The target is an ASCH domain-containing protein from Pseudomonadaceae, possibly a single domain of a longer chain. The binder is an antibody Fv.

Target sequence: MTTITLPDCAATAFAAEGITLICLPAAGAEPPAVPGEPITLNAAAPYGKTRQLGTAKVTSVMRARLESISDNDILAAGFPNWTRFSADWTTLHGAKGFAWDVDPEAWFIRIEVAA

Starting design: VH: QVQLQESGPGLVKPSETLSLTCTVSGGSISSRQYLWGWIRQPPGKGLEWIGSINLFGYALYNPSLKSRVTISVDTSKNQFSLKMNSMTAADTAVYYCARLRRESVSSSSYFPRTFFDYWGQGTLVTVSS VL: QSALTQPPSVSGAPGQRVAISCTGSSAKSYFVFGVHWYQQLPRTAPKLLIYGNSERPSGVPDRFSGSQSGTSASLVITGLQPEDEADYFCQSFDLDTVARVFGTGTKVTVL

The site spans a helix and loop from A11 to T20, a strand from R51 to T55, a helical patch from N72 to A76, and residues near the C-terminus. Target residues have no prefix, while H: and L: mark the binder's heavy and light chains, each numbered sequentially. All structures and binding outcomes here are computed, with nothing measured at the bench.

The first trial pairs H:F56→Y with L:F93→W. Carrying both, the binder is predicted to be much weaker than the starting design. H:F56 in CDR-H2 lies against Q52 and G54, with a backbone hydrogen bond to R51, and L:F93 in CDR-L3 covers A16 and E17. The variant cannot be placed reliably on the target. Either site may lack room for a larger, more polar ring. The starting design remains the running best.

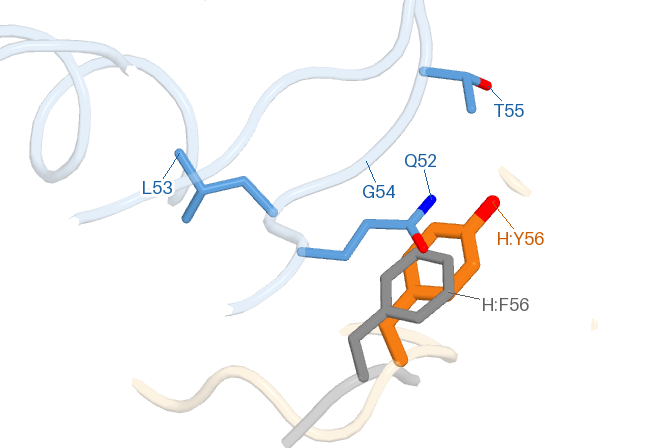
H:F56→Y beside Q52, L53, G54 and T55, with the old side chain in gray, the new one in orange and target residues in blue. The close-ups each come from a single predicted structure, whose polar contacts are dashed; some don't hold up in repeat predictions, and the text doesn't count them.

H:F111→W with H:R113→L is predicted to make binding much weaker. In CDR-H3, H:F111 rests on L75 and A76, while H:R113 only grazes E17. The variant has no dependable binding geometry and is dropped. Tryptophan may crowd the helix, or losing the arginine may unsettle the loop.

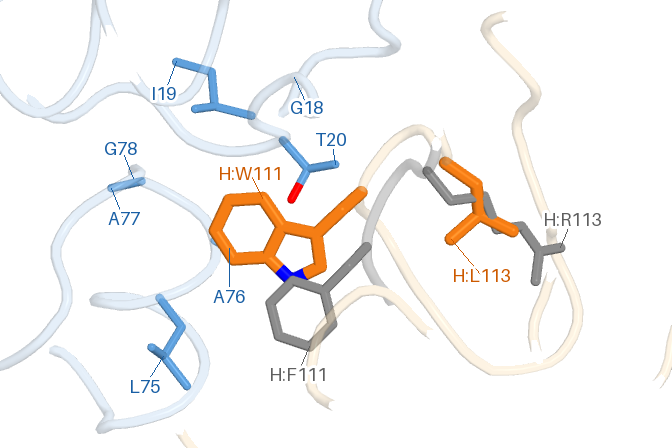
H:F111→W and H:R113→L overlaid on the earlier design's pose, near T20, L75 and A76.

The next trial, L:R100→N, is classed as strongly affinity-reducing in the model. This CDR-L3 arginine forms a salt bridge with E17, lies against A16 and hydrogen-bonds to its backbone. With asparagine, the position of the binder becomes uncertain. A short, neutral side chain probably cannot replace the arginine's reach and charge, and L:R100 stays.

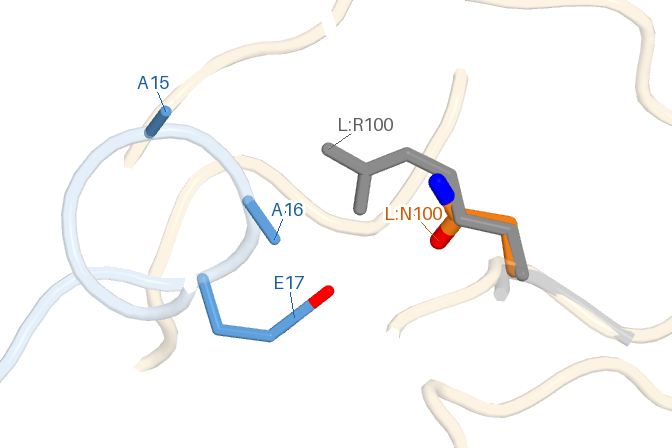
L:R100→N overlaid on the earlier design's pose, near A15, A16 and E17.

For H:L35→I with H:G57→E, the computed binding outlook is positive. Residue H:35 in CDR-H1 stays at the fringe, brushing A16 now as well as A15. H:E57 keeps the backbone hydrogen bond that glycine makes to R51. Nearby, H:L60 gains contact with A15 and H:Y58 loses A43. An acid near R51 could be electrostatically favorable, but no salt bridge appears, and these small shifts do not clearly explain the gain. Both substitutions enter the running best.

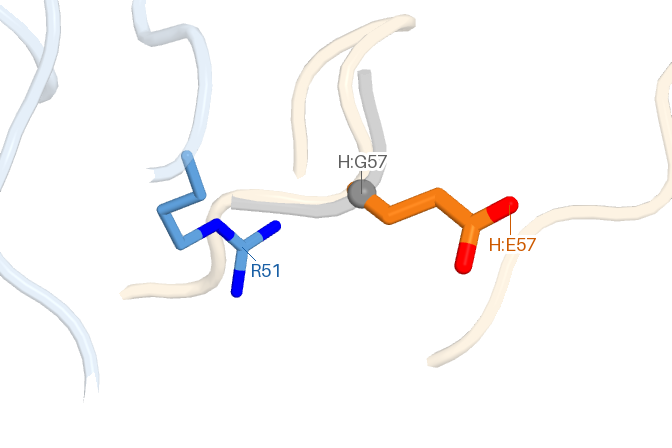
H:G57→E beside R51.

Carrying H:Y110→H and H:F111→Y, the binder is expected to be weaker than the running best. Histidine preserves the backbone hydrogen bond from H:110 to T20 but gives up contact with N72. The new tyrosine at H:111 keeps A76 and trades L75 for T20. H:F56 also loses L53, and L:L95 loses G78 and F79. A smaller ring and an added hydroxyl plausibly cover the helical patch less well, and the pair is discarded.

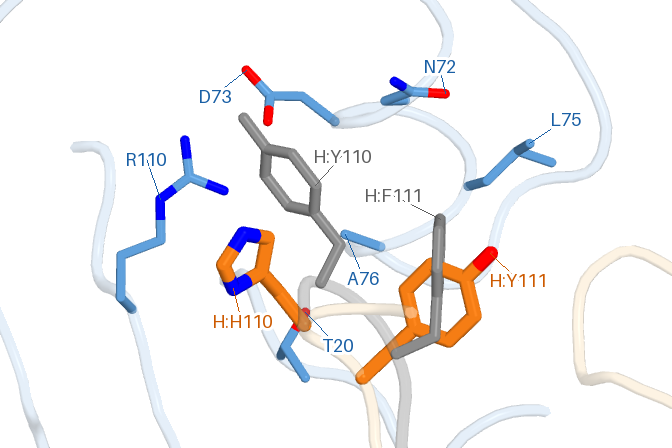
H:Y110→H and H:F111→Y among T20, N72, D73, L75, A76 and R110.

Combining H:I35→V with H:L60→M makes modelled binding much weaker. H:I35 is just within reach of A15 and A16, and H:L60 in CDR-H2 sits directly on them. The variant finds no well-defined placement and is set aside. Shortening one side chain and making the other more flexible may spoil the fit over these alanines, though either change could be responsible.

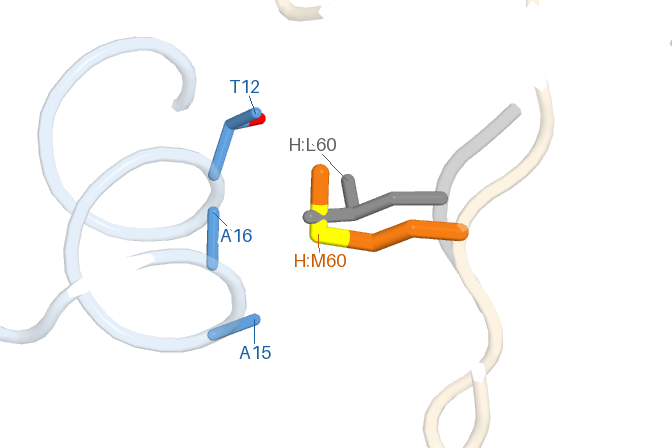
H:L60→M near T12, A15 and A16.

The H:S104→L mutant is classified as affinity-reducing by prediction. The CDR-H3 serine skims V113 and A115, whereas leucine settles against the terminal A115. That closer contact brings no benefit, perhaps because a small polar residue better suits this edge of the interface. Serine is retained.

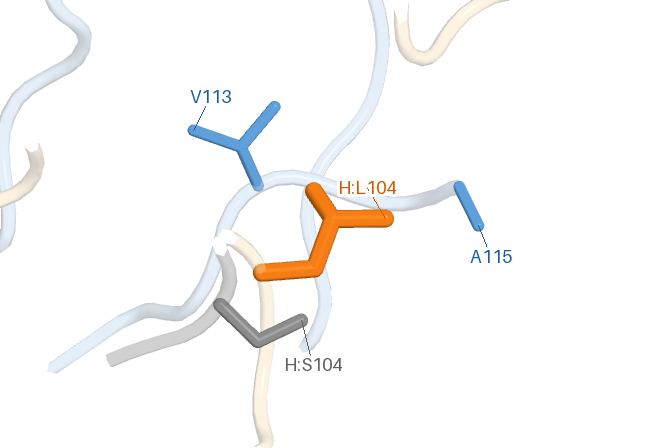
H:S104→L near V113 and A115.

With H:E103→L, the predicted outlook is neutral. Neither side chain holds a lasting contact with the target from this CDR-H3 position, which probably explains why removing the charge matters so little. H:R32 picks up a hydrogen bond to T55, without a net gain. The running best is unchanged.

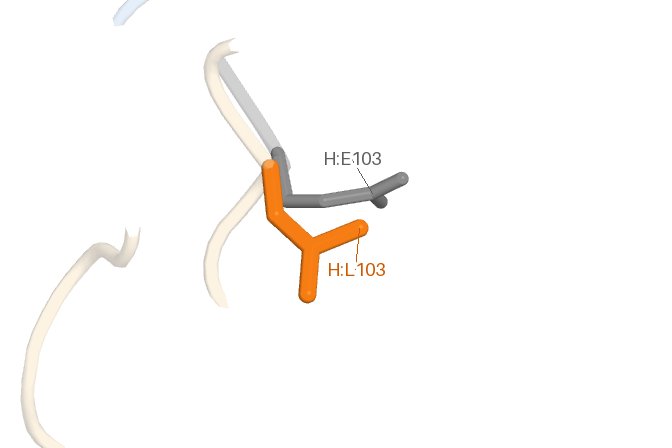
H:E103→L, with no target residue close enough to be drawn.

Carrying H:R102→N, the binder is predicted to be about as strong as the running best. The CDR-H3 arginine hydrogen-bonds to the backbone of F14, while asparagine only brushes E17 and G18. Elsewhere H:R32 again bonds to T55, and L:K28 meets L75. The bond to F14 seems dispensable, or else these new contacts offset its loss. The substitution is not kept.

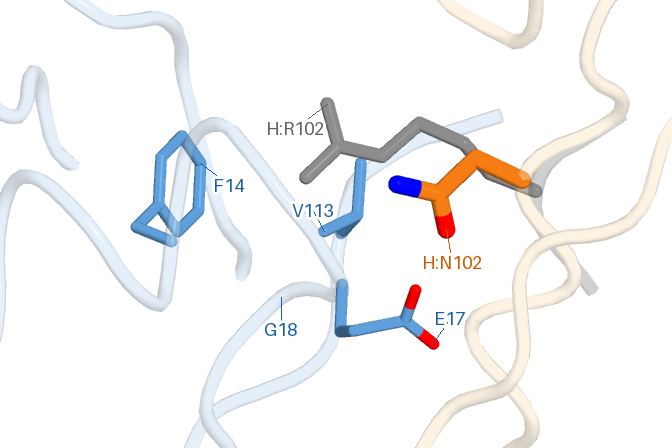
H:R102→N near F14, E17, G18 and V113.

H:R32→Q makes predicted binding much stronger. In the running best, this CDR-H1 arginine makes only glancing contact with T55. Glutamine nestles against G54, T55 and V113, and hydrogen-bonds to the T55 side chain and the backbones of T55 and A114. Its shorter, neutral amide can both donate and accept hydrogen bonds, which likely suits the exposed backbone here. Although L:L95 loses G78 and F79, this variant becomes the running best.

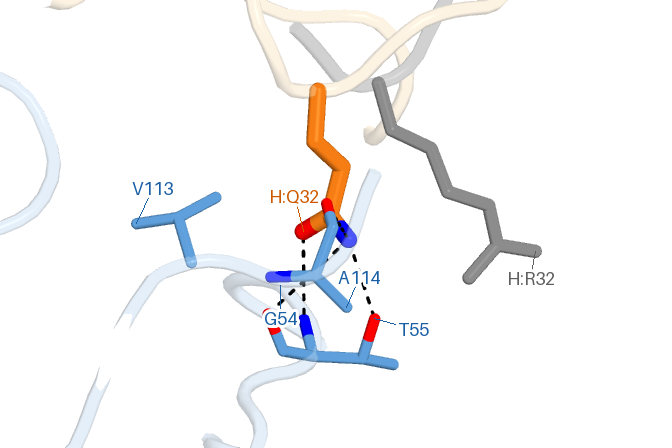
H:R32→Q among G54, T55, V113 and A114.

The double mutant H:R102→S, H:P112→T is computed to be strongly affinity-reducing. Serine loses the bond to F14 and makes no steady contact in its place. H:P112 lies along the target loop from E17 to T20, and threonine replaces that broad fit with a hydrogen bond to the E17 backbone. Contacts of H:Q32 with T55 and H:F111 with N72 also suffer. Since asparagine is tolerated at H:102, losing proline's shape and rigidity is the likelier cause, though it is not tested alone. Neither change is kept.

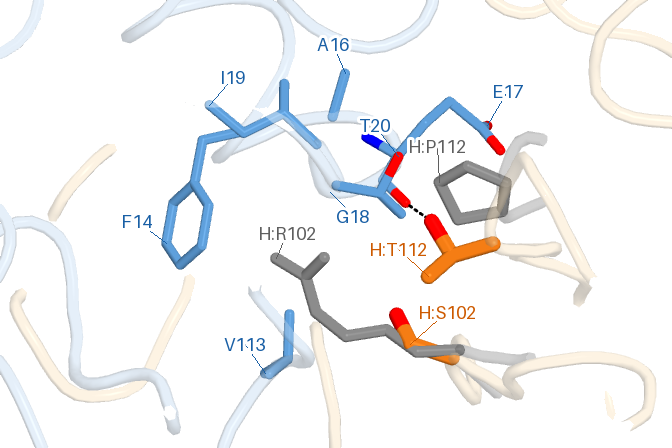
H:R102→S and H:P112→T near F14 and the loop from A16 to T20.

For H:F56→V with H:Y58→R, the modelled outlook is strongly negative. Valine retains L53 but loses Q52, G54 and the backbone bond to R51. H:Y58 spans A15, R51 and L53, whereas arginine rests only on A15 and brings a positive charge close to R51. H:Q32 also loses much of its hold on G54 and T55. Lost aromatic surface and charge repulsion probably outweigh the gains elsewhere, which include a salt bridge from L:K28 to D71. The running best stands.

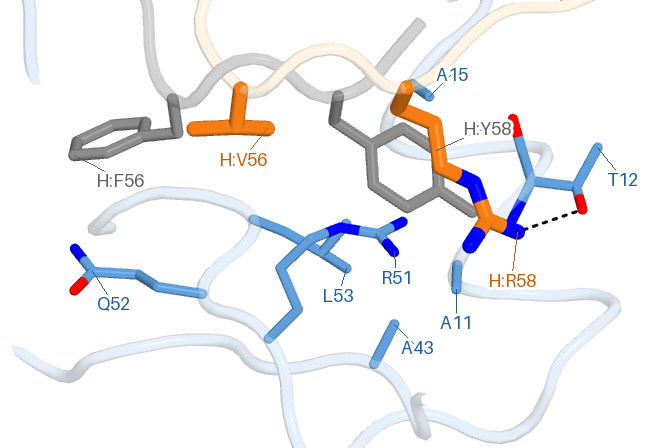
H:F56→V and H:Y58→R near A15, R51, Q52 and L53.

With L:L95→F, the binder is expected to bind much as the running best does. The CDR-L3 leucine touches P80, and phenylalanine extends across L75, G78 and F79 as well, while H:Q32 loses some contact with T55. The extra coverage yields no net advantage, so leucine stays.

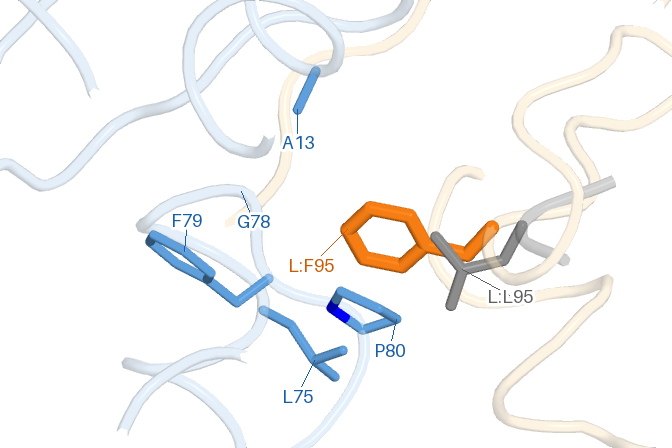
L:L95→F near L75, G78, F79 and P80.

H:V105→P together with L:L95→I is predicted to strengthen binding. In CDR-H3, valine hardly reaches T20, while proline sits against it and may also stiffen the loop. Isoleucine at L:95 loosens the contact with P80, only grazing it and L75. The contacts point toward proline as the source of the gain, but neither substitution is isolated. Both are carried forward.

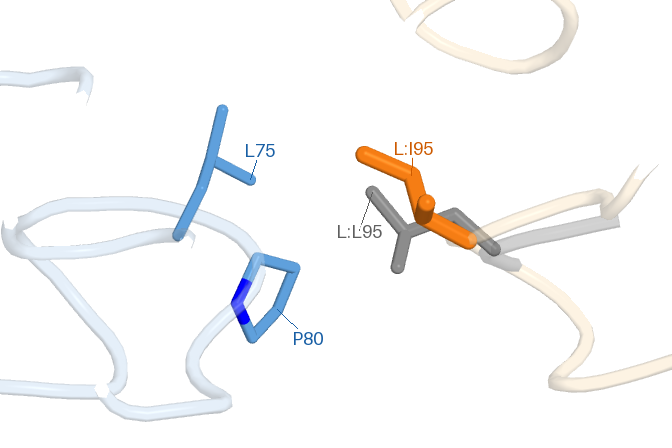
L:L95→I near L75 and P80.

L:E55→D is classed as affinity-neutral in the model. This CDR-L2 position has no stable target contact with either acid, so shortening the side chain while keeping its charge presumably changes little. Glutamate is retained.

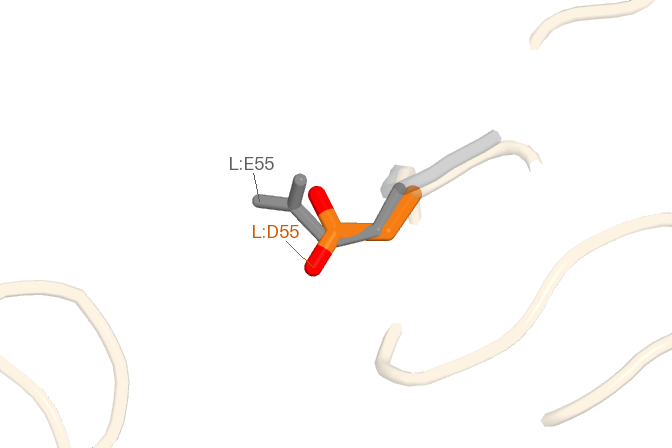
L:E55→D, with no target residue close enough to be drawn.

The best design overall carries H:R32→Q, H:L35→I, H:G57→E, H:V105→P and L:L95→I. Its interface is modelled with confidence, and it is predicted to bind much more strongly than the starting design.

Final design: VH: QVQLQESGPGLVKPSETLSLTCTVSGGSISSQQYIWGWIRQPPGKGLEWIGSINLFEYALYNPSLKSRVTISVDTSKNQFSLKMNSMTAADTAVYYCARLRRESPSSSSYFPRTFFDYWGQGTLVTVSS VL: QSALTQPPSVSGAPGQRVAISCTGSSAKSYFVFGVHWYQQLPRTAPKLLIYGNSERPSGVPDRFSGSQSGTSASLVITGLQPEDEADYFCQSFDIDTVARVFGTGTKVTVL

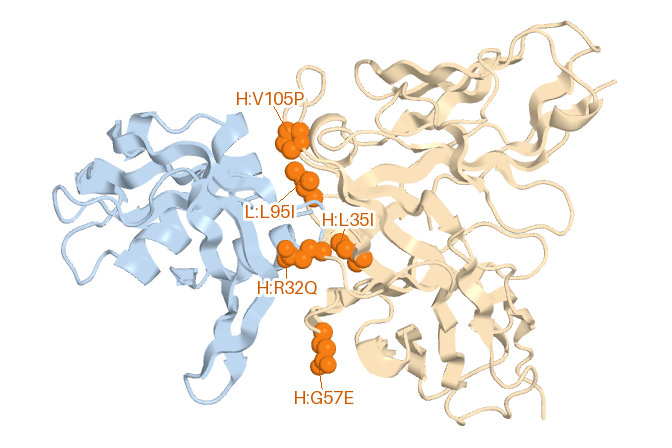
The final complex, with the target in pale blue, the binder in pale orange and side chains that differ from the start as orange spheres.

Against this target, the predictions favor a long, positive side chain at L:100 to pair with E17 and the A16 backbone, and a neutral amide at H:32 to bond with T55 and A114. These preferences have the clearest support, since each is tested alone. H:T114 adds hydrogen bonds to E17, and H:N54 bonds to the L53 backbone, though neither is varied.

Around these polar contacts, the predictions favor closely fitting rings and hydrophobic side chains, on the evidence of paired substitutions. H:F56 and H:Y58 cover the strand from R51 to G54, H:L60 and L:F93 cover A16, and H:Y110 and H:F111 cover the helical patch from N72 to A76. Prolines at H:105 and H:112 fit the loop ending at T20.

The changes to avoid, by prediction, are removing the positive charge that meets E17, placing another beside R51, resizing the interface aromatics or making them more polar, and putting a bulky hydrophobe at H:104. H:103 and L:55 appear tolerant, and H:102 accepts asparagine. More contact alone, as with phenylalanine at L:95, does not ensure stronger predicted binding.